Changes to a minibinder against the bacterial ferric uptake regulation protein

The binder covers a surface of the ferric uptake regulation protein that runs from the N-terminal tail, across several loops and strands, to a short helix near the C-terminus. Nonpolar side chains alternate there with charged ones and with exposed backbone. All structures and binding outcomes here are computed predictions, and none is measured in an assay.

Target sequence: MATPVAKTYDWKPALRTHGLRATPSTLATLQCLEHASQAMSHDDLTQQLGEQAPDRVTLYRILERLMQASIVQRYTDSARTQRFALTLRATVGLFECDNCHHVIPIERDPTLEAAIGLVKSHLTGHGMTEREITLSSHGICPNCNRTISK

Starting binder, a 64-residue miniprotein: SEEDEREYEALLEEYRRLYRQVPPISPELRALRFRMYMVAQRLGVSPLQAAFDLQLEGDEIAAQ

Co-folded model of the target and the binder:
Amino acid sequence: MATPVAKTYDWKPALRTHGLRATPSTLATLQCLEHASQAMSHDDLTQQLGEQAPDRVTLYRILERLMQASIVQRYTDSARTQRFALTLRATVGLFECDNCHHVIPIERDPTLEAAIGLVKSHLTGHGMTEREITLSSHGICPNCNRTISK
Amino acid sequence: SEEDEREYEALLEEYRRLYRQVPPISPELRALRFRMYMVAQRLGVSPLQAAFDLQLEGDEIAAQ
């Protein structure tokens, strides 16, 4: 019987490919993100790492390098907190369930790509240089809708 | 539950088969991934973890 998922990924080859050193702090941070049930804020990572946590500046630097390598992505949650998760290449954003608090990927499709393109055109039409667009949403997920609906 | 575990296993086998036949961004794979997220959630596995594991599964297939 196949187990649903709960794999331990070896991050060292991926880090080497991007010219990053596999320091204990970097590996611990990736393992935290890999096993998290939710995307984690900076404070969540610090608390989860405990005594293994690097100082605040070092953790920000680790996350920045992982984002530059496209190993980690950042998004803003419903409380306007910045959160970090492993990069999912097939997604345009994340949805947070208000009831169960699971975070669900919003996958790329042509309609969503077109909508994001309209946002980009609006920004450039006003003279802005767009660097990043993130899509964050929240509501009630399908599983919770089935249990909440009467 | 055993039913959800069997459903997830069947969906994963279909995912592996379909991944070899269609582009990763195809509507068929998107629908299958979303269904797997919902089953994984019922099994106590976060949709984010399931999504990352499916990304790895696809990468392994592509490397063959």

The binder meets the target mainly through its second and third helices. Helix 2 lies along the target's His102 to Asp109 and reaches Pro142 and Asn143, while helix 3 faces Tyr9, Trp11 and Leu86 to Arg89. Each design changes the template, the best binder so far, and is compared with it. Changed residues are always the binder's.

The first design puts methionine in place of Arg33, which forms a salt bridge from helix 2 to the target's Glu107, and tryptophan in place of Gln49, which grazes the target's Glu34 from helix 3. The predicted verdict is reduced binding, so the template stays. No reliable placement of the binder emerges. The missing charge and the bulky ring are both plausible causes.

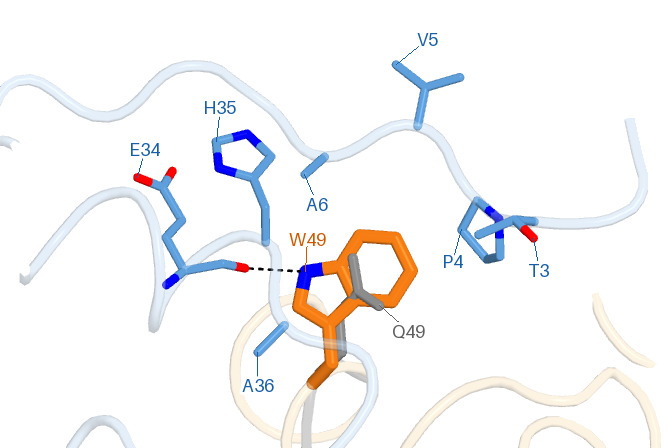
Tryptophan in place of Gln49, near the target's Val5, Glu34 and Ala36, with the old side chain gray, the new one orange and target residues blue. Throughout, dashed lines are the polar contacts of just the one model drawn; the text goes by what most predictions agree on, which may be fewer bonds.

Next comes arginine in place of Asp53, a helix 3 residue resting against the target's Val5. This change greatly strengthens predicted binding, and the design becomes the template. Arginine keeps the Val5 contact and hydrogen-bonds to the backbone of the target's Ala36, while the binder's Ser46 gains a backbone-to-backbone bond with the target's Ser37. A long hydrogen-bond donor probably suits this loop better than a short acid, which cannot donate to backbone carbonyls.

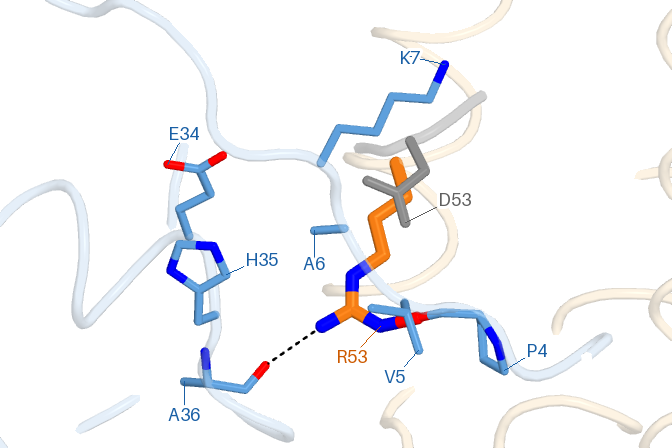
Arginine in place of Asp53, with the target's Val5, His35 and Ala36.

Glutamine in place of Glu9, which touches the target's Ala2 from helix 1, is paired with leucine in place of Gln41, which sits against the target's His102 and hydrogen-bonds to Asn143 from helix 2. The variant shows a large loss of predicted affinity, and its position on the target is uncertain. Leucine cannot hydrogen-bond to those polar neighbors, which may matter, but neither change is tested alone.

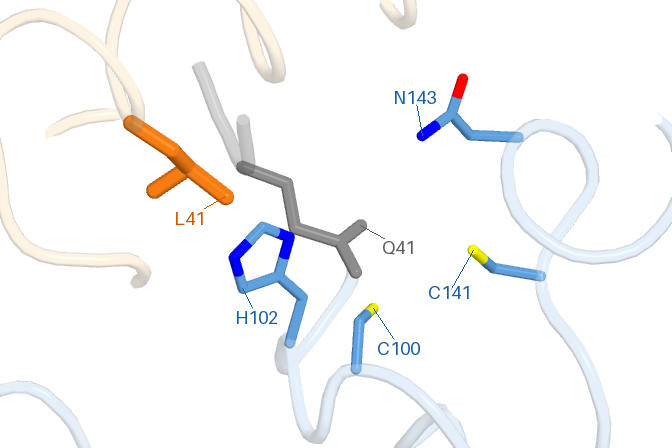
Leucine in place of Gln41, with the target's His102 and Asn143.

Lysine in place of Arg6 alters a helix 1 position with no lasting target contact. It leaves predicted binding essentially as it was, and the template is kept. Lysine finds no steady partner either, though the binder's Leu43 slips off the target's Pro4. Little effect is expected from swapping like charges outside the interface.

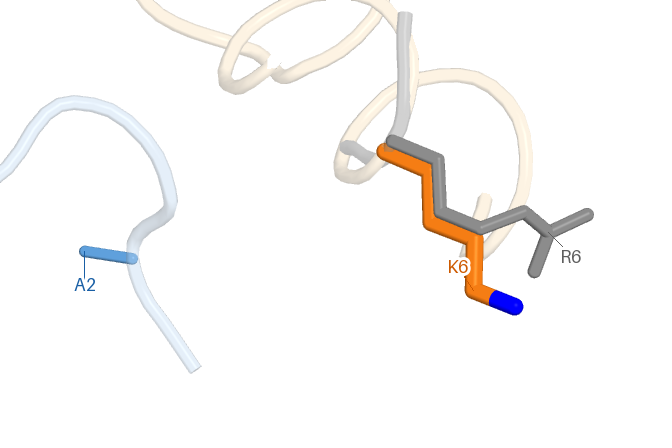
Lysine in place of Arg6, with the target's Ala2.

Phenylalanine in place of Arg53 changes the residue that touches the target's Val5 and bonds to the Ala36 backbone. With it, the binder is predicted to grip the target worse. The ring settles on the target's Ala6 and Lys7, and the backbone-to-backbone bonds from binder Ser46 to target Ser37 and from binder Leu48 to target Val103 disappear. Contact with the tail apparently does not replace arginine's hold on the loop.

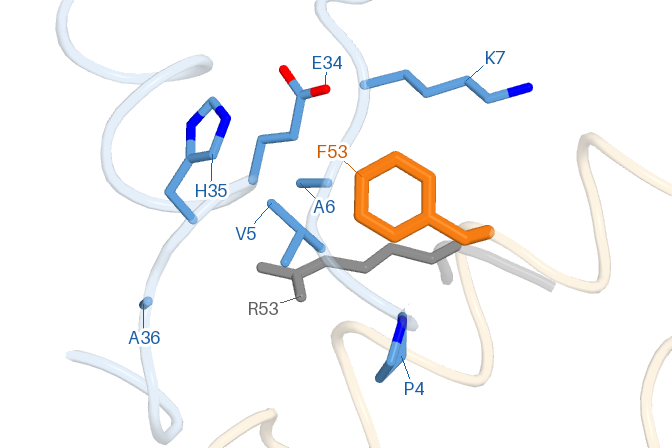
Phenylalanine in place of Arg53, with the target's Ala6, Lys7 and Ala36.

Isoleucine in place of Arg53 puts a branched side chain at the same spot between the target's Val5 and Ala36. The computed verdict is reduced binding. Isoleucine touches the target's Pro4. The binder's Leu48 loses its bond to Val103, and its Gln49 trades backbone bonds to the target's Leu33 and Ala36 for one to Glu34. Like phenylalanine, isoleucine has no side-chain donor, the likely shared shortcoming.

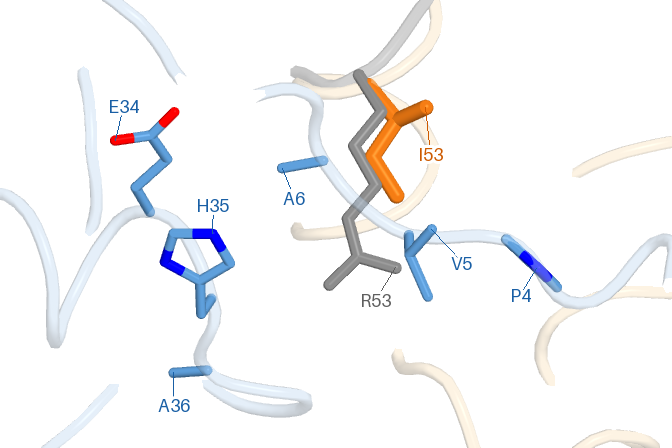
Isoleucine in place of Arg53, with the target's Pro4, Val5 and Ala36.

Alanine in place of Ser46 alters the loop between helices 2 and 3, where serine touches the target's Gln38 and bonds to the Ser37 backbone through both its backbone and its hydroxyl. This change sharply weakens predicted binding. Alanine keeps the Gln38 contact and the backbone pairing, but the hydroxyl's bond is gone, as is the bond from binder Leu48 to target Val103. Serine often caps the start of a helix, so it may also position helix 3.

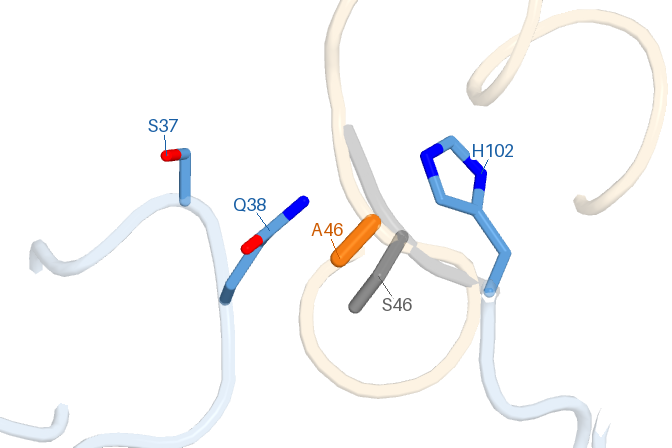
Alanine in place of Ser46, with the target's Ser37, Gln38 and His102.

Glutamate in place of Gln55 changes a helix 3 residue that lies against the target's Leu88 and Arg89 and bonds to the backbone of Thr87 and Arg89. The result is a loss of predicted affinity. Glutamate gains a salt bridge with Arg89 and a backbone bond to Ala90 but gives up Thr87. Glutamine's amide both donates and accepts hydrogen bonds, which seems worth more here than an exposed charge pair.

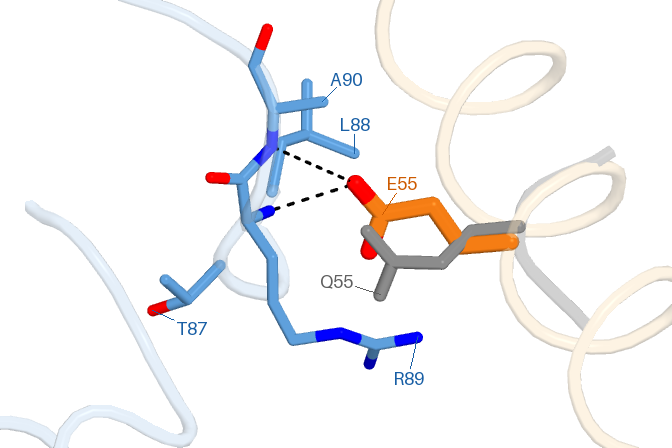
Glutamate in place of Gln55, with the target's Thr87, Leu88, Arg89 and Ala90.

Threonine in place of Leu43, which touches the target's Pro4 from helix 2, comes with glutamate in place of Arg53, the partner of the target's Val5 and Ala36. Together they reduce predicted binding greatly. Threonine has no steady contact, and glutamate leaves the loop for the target's Lys7. This fits the apparent need for a donor at position 53, although threonine may share the blame.

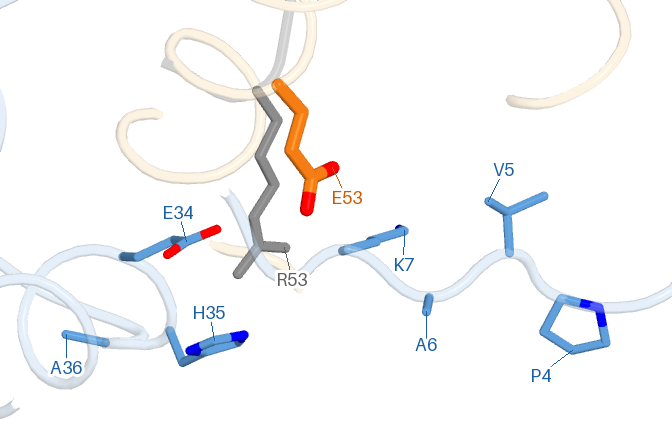
Glutamate in place of Arg53, with the target's Val5, Lys7 and Ala36.

Glutamate in place of Ile25 changes a residue in the loop before helix 2 that has no steady target contact. With it, the binder is predicted to grip the target better, and this design becomes the template, carrying Arg53 and Glu25. Glutamate makes no steady contact either, so the contacts do not explain the gain. A charged side chain may simply suit this loop better.

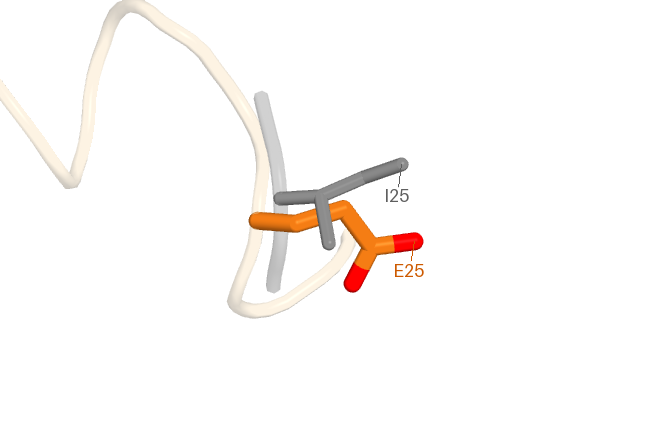
Glutamate in place of Ile25, with no target residue close enough to draw.

Arginine in place of Phe52 alters the helix 3 residue that nestles against the target's Trp11, Leu86 and Leu88. The predicted verdict is reduced binding. Arginine still reaches Trp11 and Leu86 but loses Leu88, and the binder's Leu48 and Gln49 lose their bonds to the backbone of the target's Val103 and Ala36, respectively. This nonpolar patch probably prefers a ring to a flexible, charged chain.

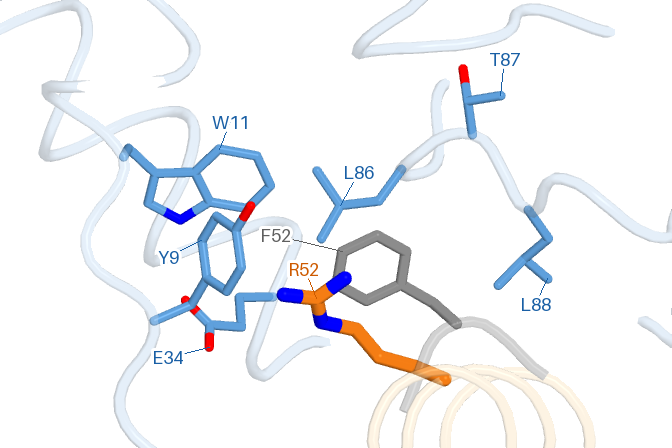
Arginine in place of Phe52, with the target's Trp11, Leu86 and Leu88.

The next design has asparagine in place of both Tyr37 and Gln55. From helix 2, Tyr37 rests on the target's Pro105 and hydrogen-bonds to Glu107, while Gln55 holds the backbone of Thr87 and Arg89. The pair greatly weakens predicted binding. The binder's Asn37 only brushes Pro105, and its Asn55 touches Arg89 without the backbone bonds. Both side chains look too short, though their separate costs are unknown.

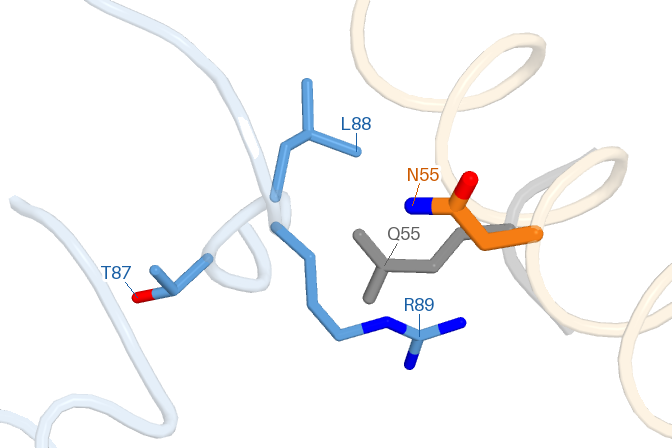
Asparagine in place of Gln55, with the target's Thr87, Leu88 and Arg89.

Glutamate in place of Gln49 changes a residue that, in this template, bonds to the backbone of the target's Leu33 and Ala36 and lies along Ala36 to Gln38. Predicted affinity falls. Glutamate turns to hydrogen-bond with the target's His35, and the binder's Ser46 loses its bonds to Ser37. As at position 55, the likely cause is an acid's inability to donate to backbone carbonyls.

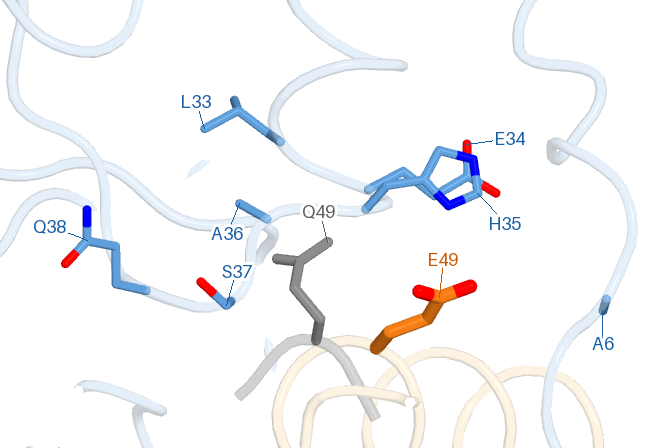
Glutamate in place of Gln49, with the target's Leu33, His35, Ala36 and Ser37.

Tyrosine in place of Arg33, the salt-bridge partner of the target's Glu107, is combined with glutamate in place of Asp59, which pairs with the target's Arg89 from helix 3. Their effect is to cut predicted binding sharply. Glutamate preserves the Arg89 bridge, whereas tyrosine merely touches Glu107. The lost charge pair is the likelier cause, though the longer acid may contribute.

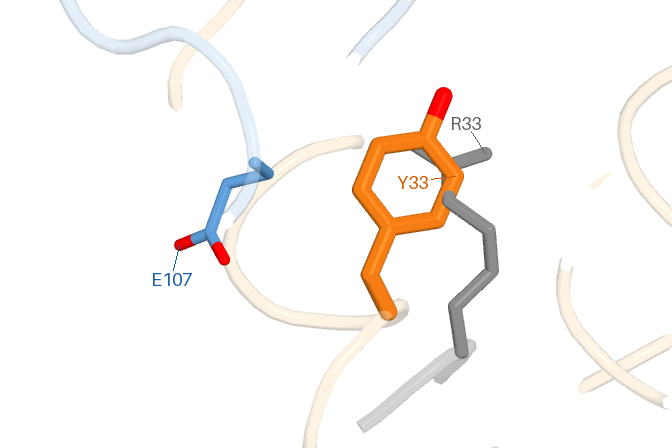
Tyrosine in place of Arg33, with the target's Glu107.

Asparagine in place of Arg30 alters a helix 2 residue lying against the target's Glu107 and Asp109. With it, the binder is predicted to grip the target far worse. Asparagine keeps Glu107 and bonds to the backbone of the target's Arg108, which also gains a salt bridge with the binder's Glu25. However, the Asp109 contact goes, as does the bridge from the binder's Arg33 to Glu107. This acidic patch seems to favor a long, positive side chain.

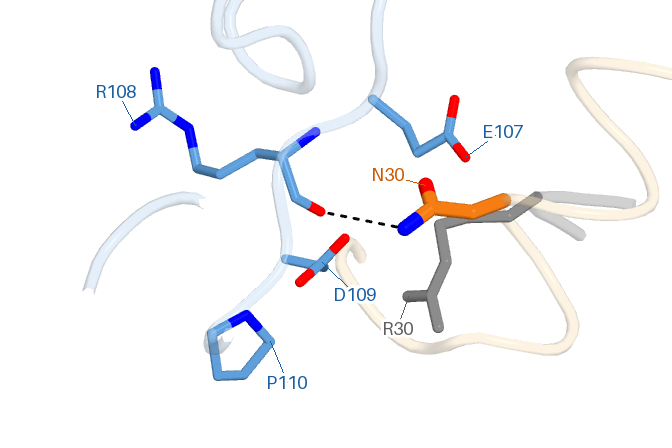
Asparagine in place of Arg30, with the target's Glu107, Arg108 and Asp109.

Glutamine in place of Leu48 comes with methionine in place of Ala51, both in helix 3. Leu48 fits against the target's Tyr75, Ala85 and Leu88 and pairs its backbone with Val103, while Ala51 touches Leu88. The computed verdict is greatly reduced binding. Glutamine loses Ala85 and the backbone bond. Methionine reaches the target's Thr91, Pro105 and Glu107, and the binder's Tyr37 comes off Pro105. A polar group in a nonpolar pocket, crowding by methionine, or both could be responsible.

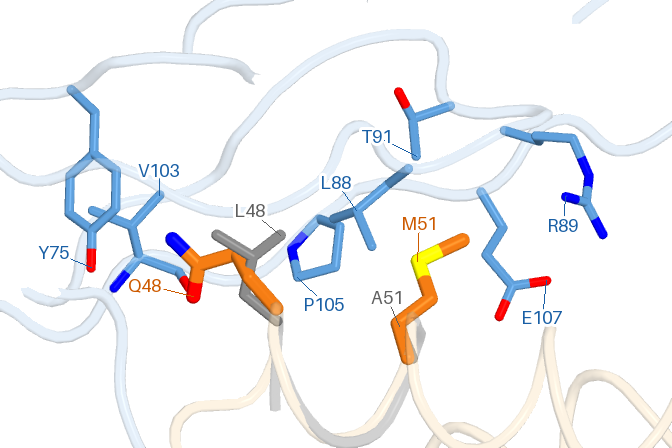
Glutamine in place of Leu48 and methionine in place of Ala51, with the target's Tyr75, Leu88, Val103 and Pro105.

Isoleucine in place of Leu12, a helix 1 residue without steady target contact, accompanies asparagine in place of Arg33, which bridges to the target's Glu107. These changes weaken predicted binding severely. Isoleucine stays out of the interface, and asparagine offers Glu107 a neutral hydrogen bond. Every design lacking Arg33 fares worse, which suggests that its charge matters, though each carries a second change.

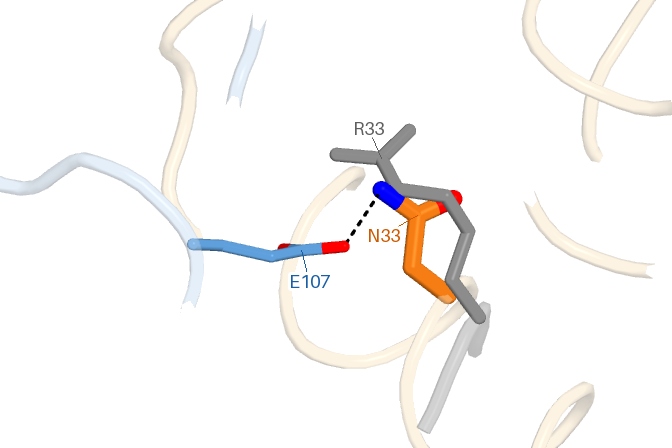
Asparagine in place of Arg33, with the target's Glu107.

Serine in place of Gln41, which contacts the target's His102 and bonds to Asn143, is paired with tyrosine in place of Glu60, which grazes the target's Lys7. The variant gains predicted affinity and becomes the template. Serine hydrogen-bonds to His102 and tyrosine only skims Lys7, while the binder's Ser46 shifts its hydroxyl bond from the backbone of the target's Ser37 to that of Val103. A small polar residue may seat helix 2 better, but the credit cannot be divided between the changes.

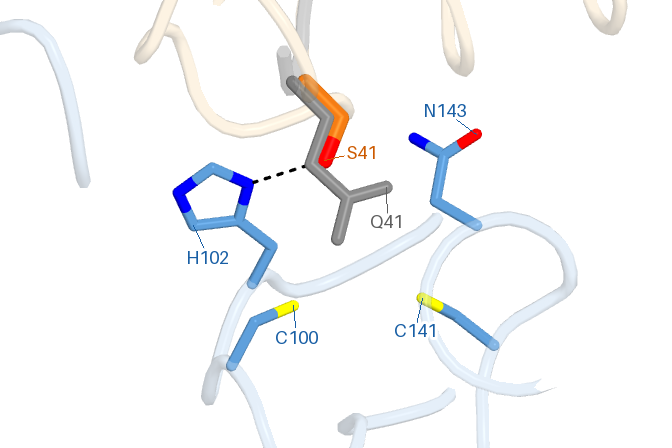
Serine in place of Gln41, with the target's His102 and Asn143.

This design is the best overall. It carries Glu25, Ser41, Arg53 and Tyr60, has a confidently modelled interface, and is predicted to bind far better than the starting binder.

Final sequence: SEEDEREYEALLEEYRRLYRQVPPESPELRALRFRMYMVASRLGVSPLQAAFRLQLEGDYIAAQ

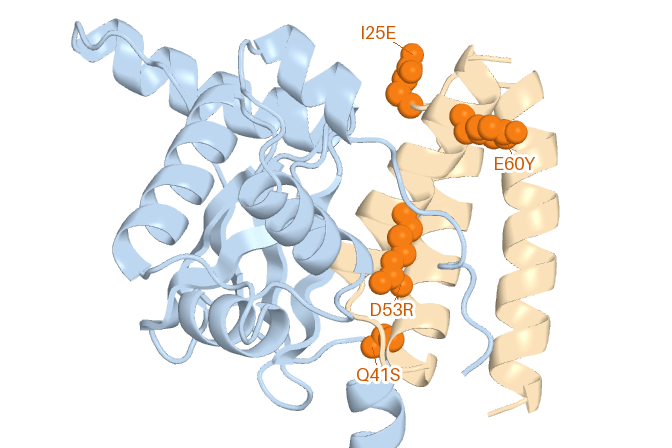
The final complex, with the target pale blue, the binder pale orange and side chains that differ from the start as orange spheres.

The predictions favor a binder that surrounds a nonpolar center with hydrogen bonds to the target's backbone. At that center, the binder's Phe52 covers the target's Trp11, Leu86 and Leu88, with leucine at 48 and a small residue at 51 beside it, although those two are only tested together. Around it, the predictions favor Ser46, Gln49 and Arg53 toward the target's Leu33 to Gln38 and Val103, and Gln55 toward its Thr87 to Arg89.

On helix 2 they favor arginine at 30 and, less certainly, arginine at 33 and tyrosine at 37, facing the target's Pro105, Glu107 and Asp109. The best design also has a small polar residue at 41 and glutamate at 25, the latter helping for no evident reason. The predictions argue against acids at 49, 53 and 55, nonpolar replacements at 46 and 53, arginine at 52, and short neutral side chains facing the acidic patch. A new contact, even a salt bridge, often fails to make up for a lost bond to the target's backbone.